# Antibody Fv variants modelled against a lophotrochozoan PDZ domain-containing protein

Target sequence: MLKPAKQPPKSPSPTKNKREPRHWNERVHECILSAGPEGLFPMVIKGGAENGQFCYIGEIKQDQMNYHSGKLHHDEILLEIQGQKVSGFTLRDLLEWLKHVSKNSAPVMFKTIKAGE

Starting Fv sequence: VH: EVQLVESGGGLVQPGGSLRLSCAASGFPLSGYEVHWVRQAPGKGLEWVAEFSIRFGIKYYADSVKGRFTISADTSKNTAYLQMNSLRAEDTAVYYCARENLELEQFWIPYYFDYWGQGTLVTVSS VL: DIQMTQSPSSLSASVGDRVTITCRASQSINYLVAWYQQKPGKAPKLLIYSTSRLQSGVPSRFSGSRSGTDFTLTISSLQPEDFATYYCQQEYSTPLTFGQGTKVEIK

This is the structural model for those sequences.
């Protein structure tokens, strides 16, 4: 089947008088990591389109992450996983995608943005 | 009420072909992964194939690679297993099963919350 | 491939007995084990997933636990309807693999 439709990243507070970001790409963080020795990412992913939210990172066990470059943090919004734009995904679709791209401890590239820093 | 109903089993000679169907109801097949698991008479369970319908990703057990093809028709809410070059060791009851995921957890498991009742494939001369 | 070594292959027990079935994974697989019950002529039925989580509608006499790569299904008080074959399954990676089964017979 075709990949999910793209959805542009959104600021969580578009109607408020907030400090404007200079450029969205200056706030995008890249991270490359693999699933751990047991085939797991020691982080919880929350939200999802079925809840009217972007998928975002919850609790992370940082000392158990297998990072190759960059780092993920609590509350970062997931924009892209291994080249697939995920900002419009349900949580189930995102977890299914992550399962497939992380097989055999393959390195997985994440692009994230910090919400409302 | 989630249901899976397999059909298309039967008696076939070695080298023959069959296509199994798995009709899903109570949920959209495109929102889940579907698997085929088989059980030879008097034996245990053996995973056969997986299809992530949303992402178009397929996996096969080594014992069936190159001979079996998993597919789906989402307009009919039905998955298929095309079985070619059948061998005696392919004789089994074939189940389709729905994979479920735990949300908001530290892991992404593979487990099957609903199974069909199975369809028997007998490969015999 | 990950092998799941299940024991015993069969057992007999009386109604009310505590029954334990074990499954050992050939490598670390974290909490990623499911348990299924299968009665003759029927499809397998999910009992427990992710080591210890009870599927909806499954009686609370069923429980699961883990010690390292050893996984245990326990039936705290065996009932006549628990006559069946039980399978563990690793949830970790494809090819997904099952234990060879444990046939539980009621005396």
């Amino acid at each position: 089947m075709l990949k999910p439709a793209k959805q542009p990243p959104k600021s969580p507070s578009p109607t408020k008088n907030k400090r404007e970001p200079r450029h969205w790409n200056e706030r995008v963080h890249e991270c490359i990591l693999s699933a751990g020795p047991e085939g797991l990412f020691p982080m919880v992913i929350k939200g999802g389109a079925e809840n009217g939210q972007f998928c975002y990172i919850g609790e992370i066990k940082q000392d158990q992450m297998n990072y190759h470059s960059g780092k993920l943090h609590h509350d970062e919004i997931l924009l892209e996983i291994q080249g697939q734009k995920v900002s419009g995904f349900t949580l189930r679709d995102l977890l299914e995608w992550l399962k497939h791209v992380s097989k055999n401890s393959a390195p997985v590239m994440f692009k994230t943005i910090k919400a409302g820093e | 009420e989630v249901q899976l109903v397999e059909s298309g089993g039967g008696l076939v000679q070695p080298g023959g072909s069959l296509r199994l169907s798995c009709a899903a109801s109570g949920f959209p097949l495109s929102g889940y992964e579907v698997h085929w698991v088989r059980q030879a008479p008097g034996k245990g369970l053996e995973w056969v194939a997986e299809f992530s319908i949303r992402f178009g990703i397929k996996y096969y057990a080594d014992s069936v690679k190159g001979r079996f093809t998993i597919s789906a028709d989402t307009s009919k809410n039905t998955a298929y297993l095309q079985m070619n070059s059948l061998r005696a060791e392919d004789t089994a009851v074939y189940y389709c099963a729905r994979e479920n995921l735990e949300l908001e957890q530290f892991w992404i498991p593979y487990y099957f919350d609903y199974w069909g009742q199975g369809t028997l494939v007998t490969v015999s001369s | 491939d990950i092998q799941m070594t299940q024991s015993p292959s069969s057992l007999s027990a009386s109604v009310g007995d505590r029954v334990t079935i074990t499954c050992r994974a050939s490598q670390s697989i974290n909490y990623l084990v499911a348990w299924y019950q299968q009665k003759p002529g029927k499809a397998p039925k999910l009992l427990i997933y992710s080591t210890s989580r009870l599927q909806s509608g499954v009686p609370s006499r069923f429980s699961g636990s883990r010690s390292g790569t050893d996984f245990t299904l326990t039936i705290s008080s065996l009932q006549p309807e628990d006559f069946a074959t039980y399978y563990c399954q690793q949830e970790y990676s494809t090819p997904l693999t099952f234990g060879q089964g444990t046939k539980v017979e009621i005396k």

The site on this PDZ domain-containing protein comprised a helical stretch from Arg92 to Lys103 and a neighbouring loop and strand from Pro37 to Ile45. The antibody's heavy chain (HC) initially supplied most contacts, with the light chain (LC) reaching the loop. Antibody residues are labelled HC or LC and numbered sequentially along each chain; unlabelled residues belong to the target.

All structures and binding changes were computed, with outcomes reflecting how a model rated each predicted interface, and nothing was measured. Each design was built from and compared with the current lead, initially the starting Fv.

## 1. HC R54N and LC Y92F

This design ranked far lower than the starting Fv. HC Arg54 had packed against Asp93 and formed a salt bridge with it, whereas asparagine offered only a hydrogen bond. LC Phe92 still lay against Glu38 and Gly39 but, lacking a hydroxyl, lost the hydrogen bond to the Pro37 backbone. A new salt bridge from LC Arg66 to Glu38 evidently did not compensate.

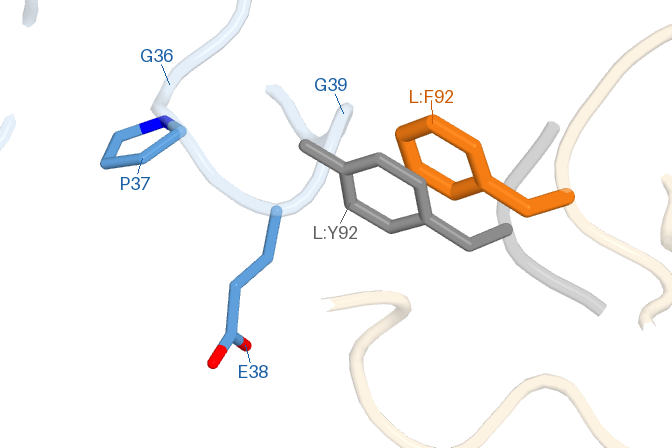
LC Y92F beside Pro37, Glu38 and Gly39, with the old side chain gray, the new one orange and target residues blue. In every panel, a dashed line is a polar contact in that particular model; a bond that most other predictions lack is treated as absent in the text.

## 2. HC Y59P and LC S28N

Together, these mutations were predicted to destabilize the complex severely, and no reliable binding mode emerged. HC Tyr59 had hydrogen-bonded to His100 and rested against both it and Lys103. Proline lacks that reach and restricts the backbone, making it the likelier cause, since LC Ser28 had no consistent target contact.

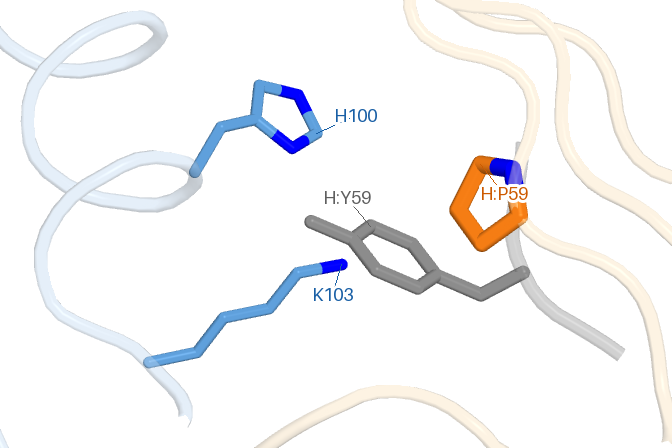
HC Y59P with His100 and Lys103.

## 3. HC L103P and HC I108F

The pair ranked lower than the current lead. HC Leu103 had packed against Leu91 and Arg92, but proline only grazed Leu91 and Leu95. HC Phe108 extended the original Leu95 contact to Phe41, Leu98 and Lys99, while HC Phe106 lost Glu59. Stiffening the CDR-H3 loop and loosening its grip may have outweighed the added aromatic packing.

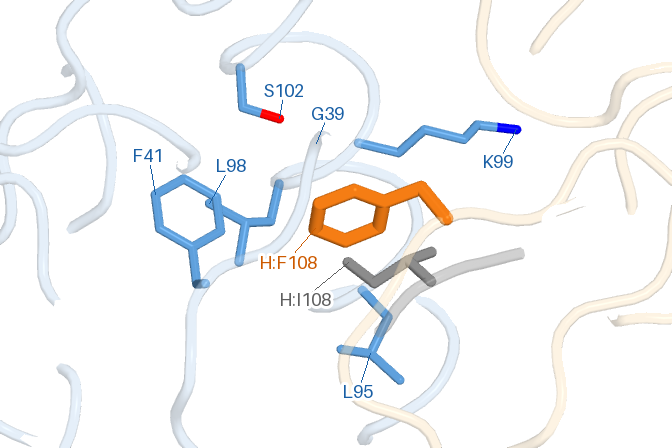
HC I108F among Phe41, Leu95, Leu98 and Lys99.

## 4. HC F55Y and HC L101K

This combination was predicted to be very harmful, leaving the Fv without a dependable placement. HC Phe55 had nestled against Phe89, Asp93, Glu96 and Trp97, and HC Leu101 against Leu95 and Glu96. Both mutations put polar groups where nonpolar side chains had packed, perhaps at a cost in desolvation.

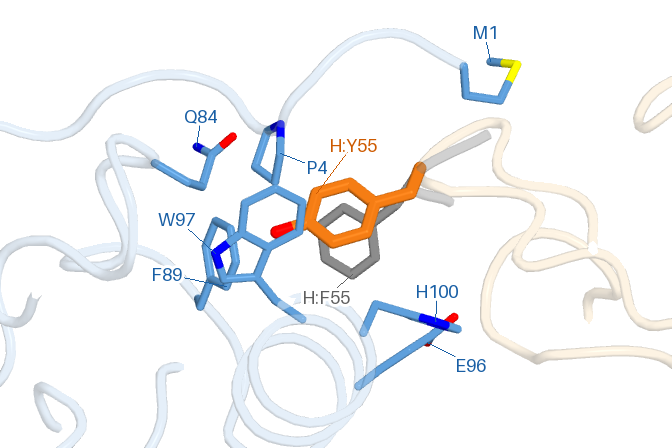
HC F55Y near Phe89, Glu96 and Trp97, with the variant overlaid on the earlier pose.

## 5. HC G31W and HC L101Q

The design ranked far lower, and the Fv shifted on the target. HC Gly31 had brushed Arg92, and the much larger tryptophan found no stable partner. HC Gln101 left Leu95 and Glu96 for packing and a backbone hydrogen bond with Arg92. Elsewhere, the HC Glu50–Lys99 salt bridge and HC Asn100–Arg92 hydrogen bond disappeared. Either added bulk or added polarity could have prompted the rearrangement.

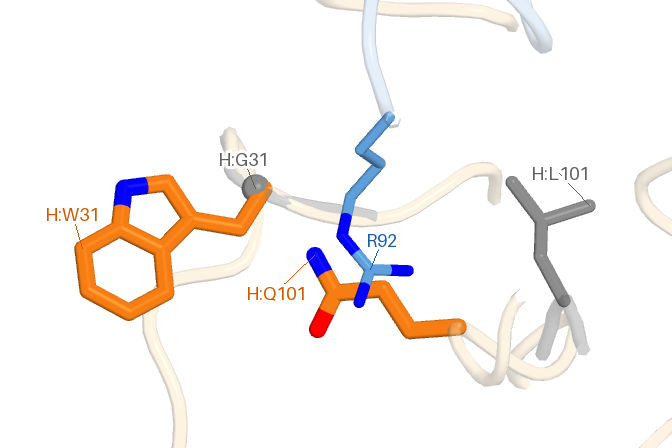
HC L101Q and HC G31W around Arg92, with the earlier binder overlaid on the new pose.

## 6. HC S52V and HC L101R

Strong destabilization was predicted for this pair, and the model could not place the Fv with confidence. HC Ser52 had hydrogen-bonded to Glu96 and touched His100; valine cannot donate that side-chain bond. Arginine at HC 101 might have paired with Glu96, but it also brought a long, charged side chain near Leu95 and the similarly charged Arg92.

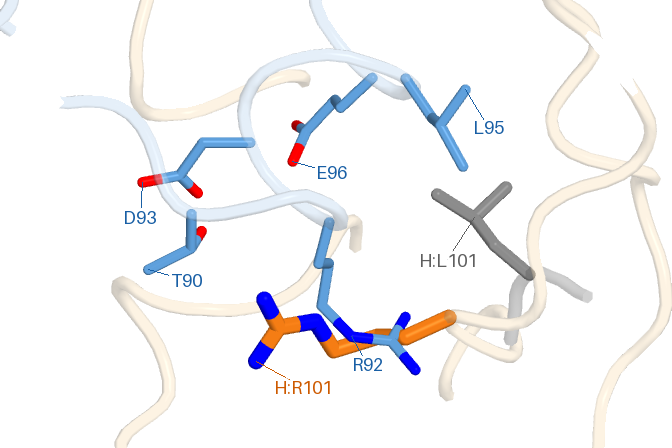
HC L101R near Arg92, Leu95 and Glu96, with the variant superposed on the earlier pose.

## 7. HC E50A and HC L101M

This design also ranked far lower, with no credible docked arrangement. Alanine removed the carboxylate through which HC Glu50 had paired with Lys99. Methionine kept HC 101 hydrophobic, although its flexible, unbranched chain may have fitted Leu95 and Glu96 less well. The two effects could not be separated.

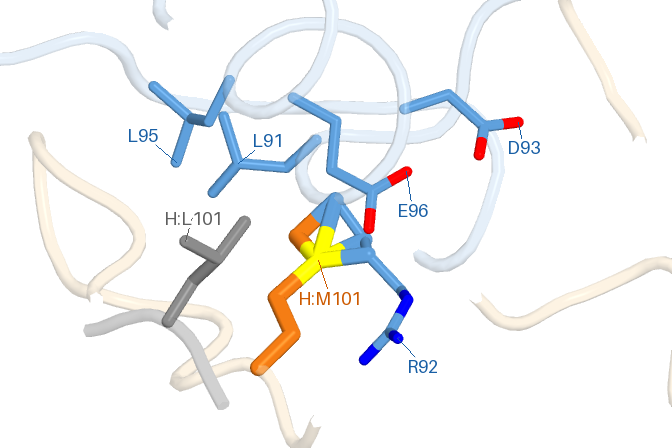
HC L101M beside Arg92, Leu95 and Glu96.

## 8. HC E50D and LC Y92F

These mutations were predicted to be harmful. Aspartate preserved the charge at HC 50 but, being shorter, lost the Lys99 salt bridge and only skimmed His100. LC Phe92 again gave up the Pro37 hydrogen bond while retaining its packing. The design thus shed polar contacts, apparently without enough gained in return.

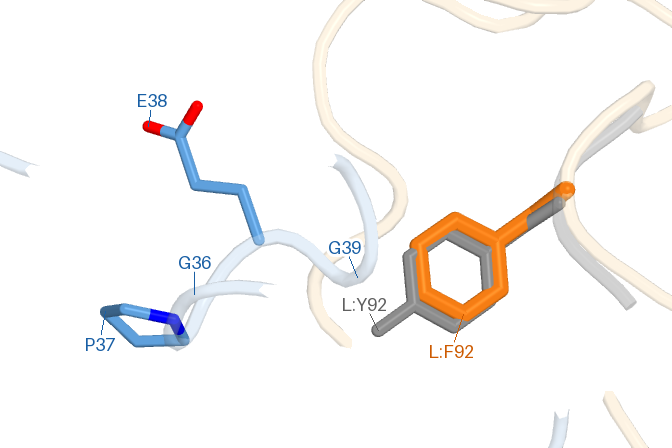
LC Y92F alongside Pro37, Glu38 and Gly39.

## 9. HC E33P and HC L103Q

The pair was predicted to stabilize the complex and became the current lead. HC Glu33 had bonded with Lys99 and His100 but sat close to the like-charged Glu96. Proline kept the Glu96 packing without that repulsion. HC Gln103 exchanged leucine's contacts with Leu91 and Arg92 for packing on Leu95 and hydrogen bonds to the backbone of Met43 and Ile45. An amide suits such a strand edge because it can both donate and accept hydrogen bonds.

Either mutation could have driven the gain. HC Tyr32 also acquired a hydrogen bond to Arg92, while the HC Glu50–Lys99, HC Asn100–Arg92 and LC Tyr92–Pro37 bonds were lost, suggesting that they were dispensable in this setting.

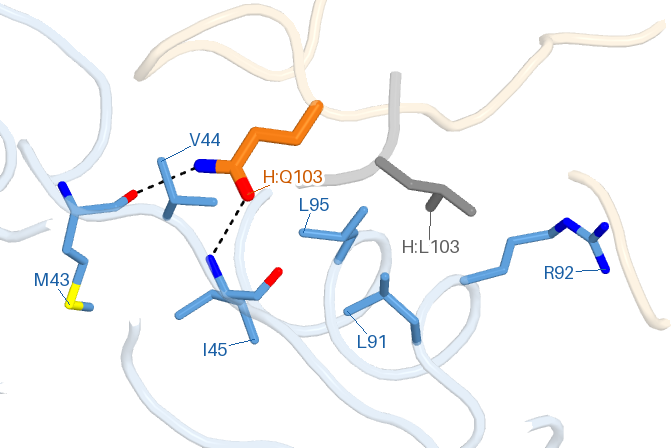
HC L103Q with Met43, Val44, Ile45 and Leu95.

## 10. HC L101I and HC Q105G

This design ranked higher and replaced the current lead, retaining HC E33P and HC L103Q. HC Leu101 had by now been resting on Arg92 and Glu96; isoleucine kept both and reached Leu95 as well, plausibly because its β-branched shape fitted the helix surface better. HC 105 only grazed Val44 before and after, so contacts did not explain any contribution from glycine. HC Tyr32 lost its hydrogen bond to Arg92.

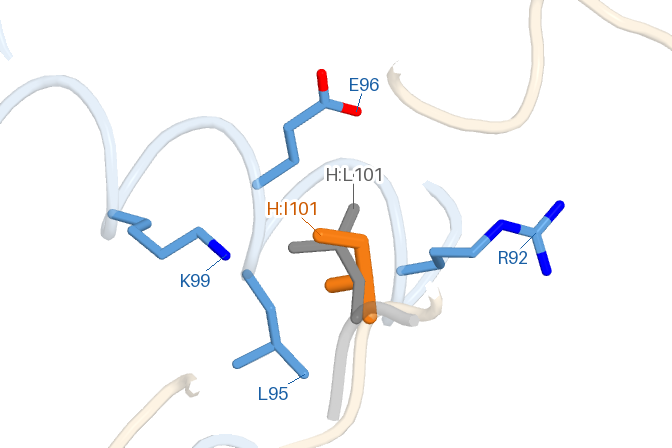
HC L101I beside Arg92, Leu95 and Glu96.

## 11. HC F55L and HC Q103M

A large loss of stability was predicted, and no trustworthy pose was found. Leucine removed the aromatic ring that HC Phe55 had presented to Phe89 and Trp97. Methionine resembles glutamine in length but lacks the amide with which HC Gln103 had engaged the Met43 and Ile45 backbone. Either loss could have accounted for the result.

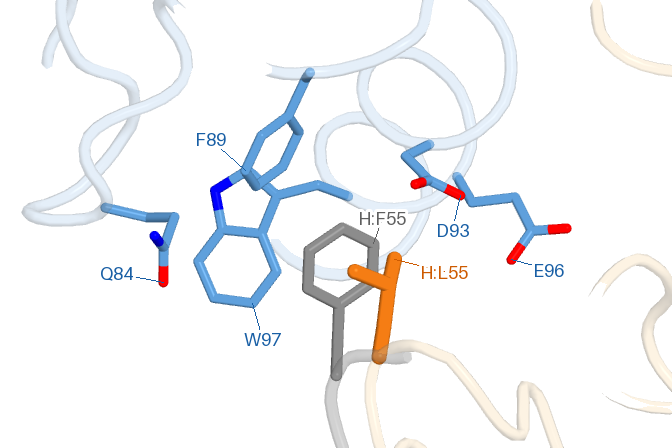
HC F55L near Phe89, Asp93, Glu96 and Trp97.

## 12. HC Y32L and HC S52N

The variant ranked below the current lead. HC Leu32 still packed against Arg92, and HC Asn52 kept serine's hydrogen bond to Glu96 while adding packing there. HC Arg54 lost contact with Phe89, but the contacts otherwise offered little explanation for the decline.

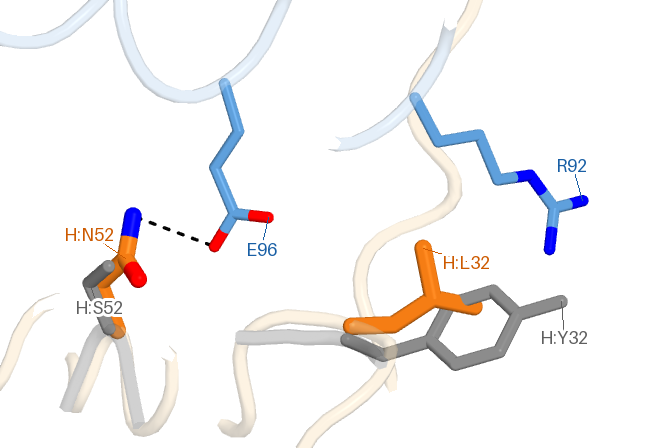
HC Y32L and HC S52N with Arg92 and Glu96.

## 13. HC R54Y and LC Y92M

This combination was predicted to be harmless, ranking about level with the current lead, which was retained. HC Tyr54 preserved the packing on Phe89 and Asp93 without arginine's salt bridge. LC Tyr92 had been hydrogen-bonding to the Glu38 backbone, whereas methionine scarcely reached that residue. Alongside design 1, this suggested that size and packing at HC 54 might matter more than charge.

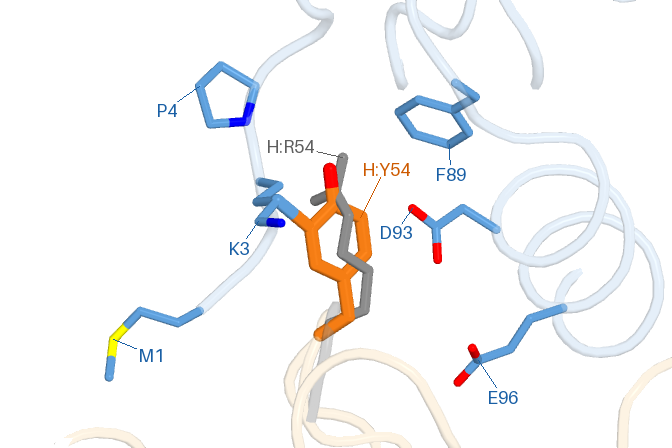
HC R54Y next to Phe89 and Asp93.

## 14. HC S52H and HC Q103I

The design ranked far lower and yielded no convincing binding mode. Histidine may have been too bulky for the place where HC Ser52 bonded to Glu96. Isoleucine could in principle replace glutamine's packing on Val44 and Leu95, but not its hydrogen bonds to the strand backbone.

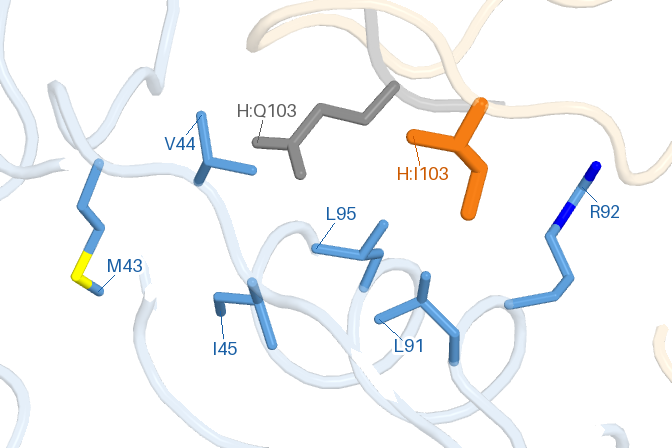
HC Q103I near Met43, Val44, Ile45 and Leu95.

## Final design and target preferences

Design 10 was the best overall and ranked far above the starting Fv, with a confidently predicted interface. It carried HC E33P, L101I, L103Q and Q105G.

Final Fv sequence: VH: EVQLVESGGGLVQPGGSLRLSCAASGFPLSGYPVHWVRQAPGKGLEWVAEFSIRFGIKYYADSVKGRFTISADTSKNTAYLQMNSLRAEDTAVYYCARENIEQEGFWIPYYFDYWGQGTLVTVSS VL: DIQMTQSPSSLSASVGDRVTITCRASQSINYLVAWYQQKPGKAPKLLIYSTSRLQSGVPSRFSGSRSGTDFTLTISSLQPEDFATYYCQQEYSTPLTFGQGTKVEIK

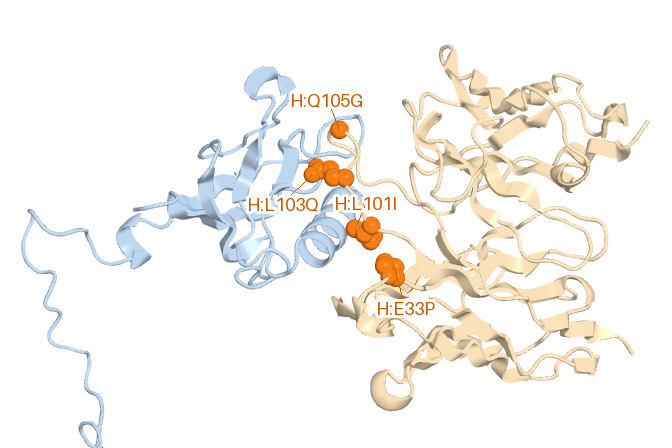
The final complex, with the target pale blue, the Fv pale orange and mutated side chains as orange spheres.

Because mutations came in pairs, preferences at single positions remained inferences. Along the helix, the predictions favored a branched hydrophobic residue at HC 101 against Leu95, phenylalanine at HC 55 against Phe89 and Trp97, and a large side chain at HC 54 over Asp93. Beside Glu96 they favored an uncharged residue at HC 33 and a small hydrogen-bond donor at HC 52. The final model also placed HC Tyr59 on His100 and paired HC Glu99 with Lys99, although the latter pairing was never varied.

At the strand, the predictions favored an amide at HC 103 to engage the Met43 and Ile45 backbone, with the unaltered HC Phe106 and HC Trp107 covering the adjoining surface around Leu40. They disfavored designs with polar or long, flexible side chains at HC 101, larger residues at HC 52, proline at HC 59 or HC 103, or a nonpolar replacement for HC Gln103.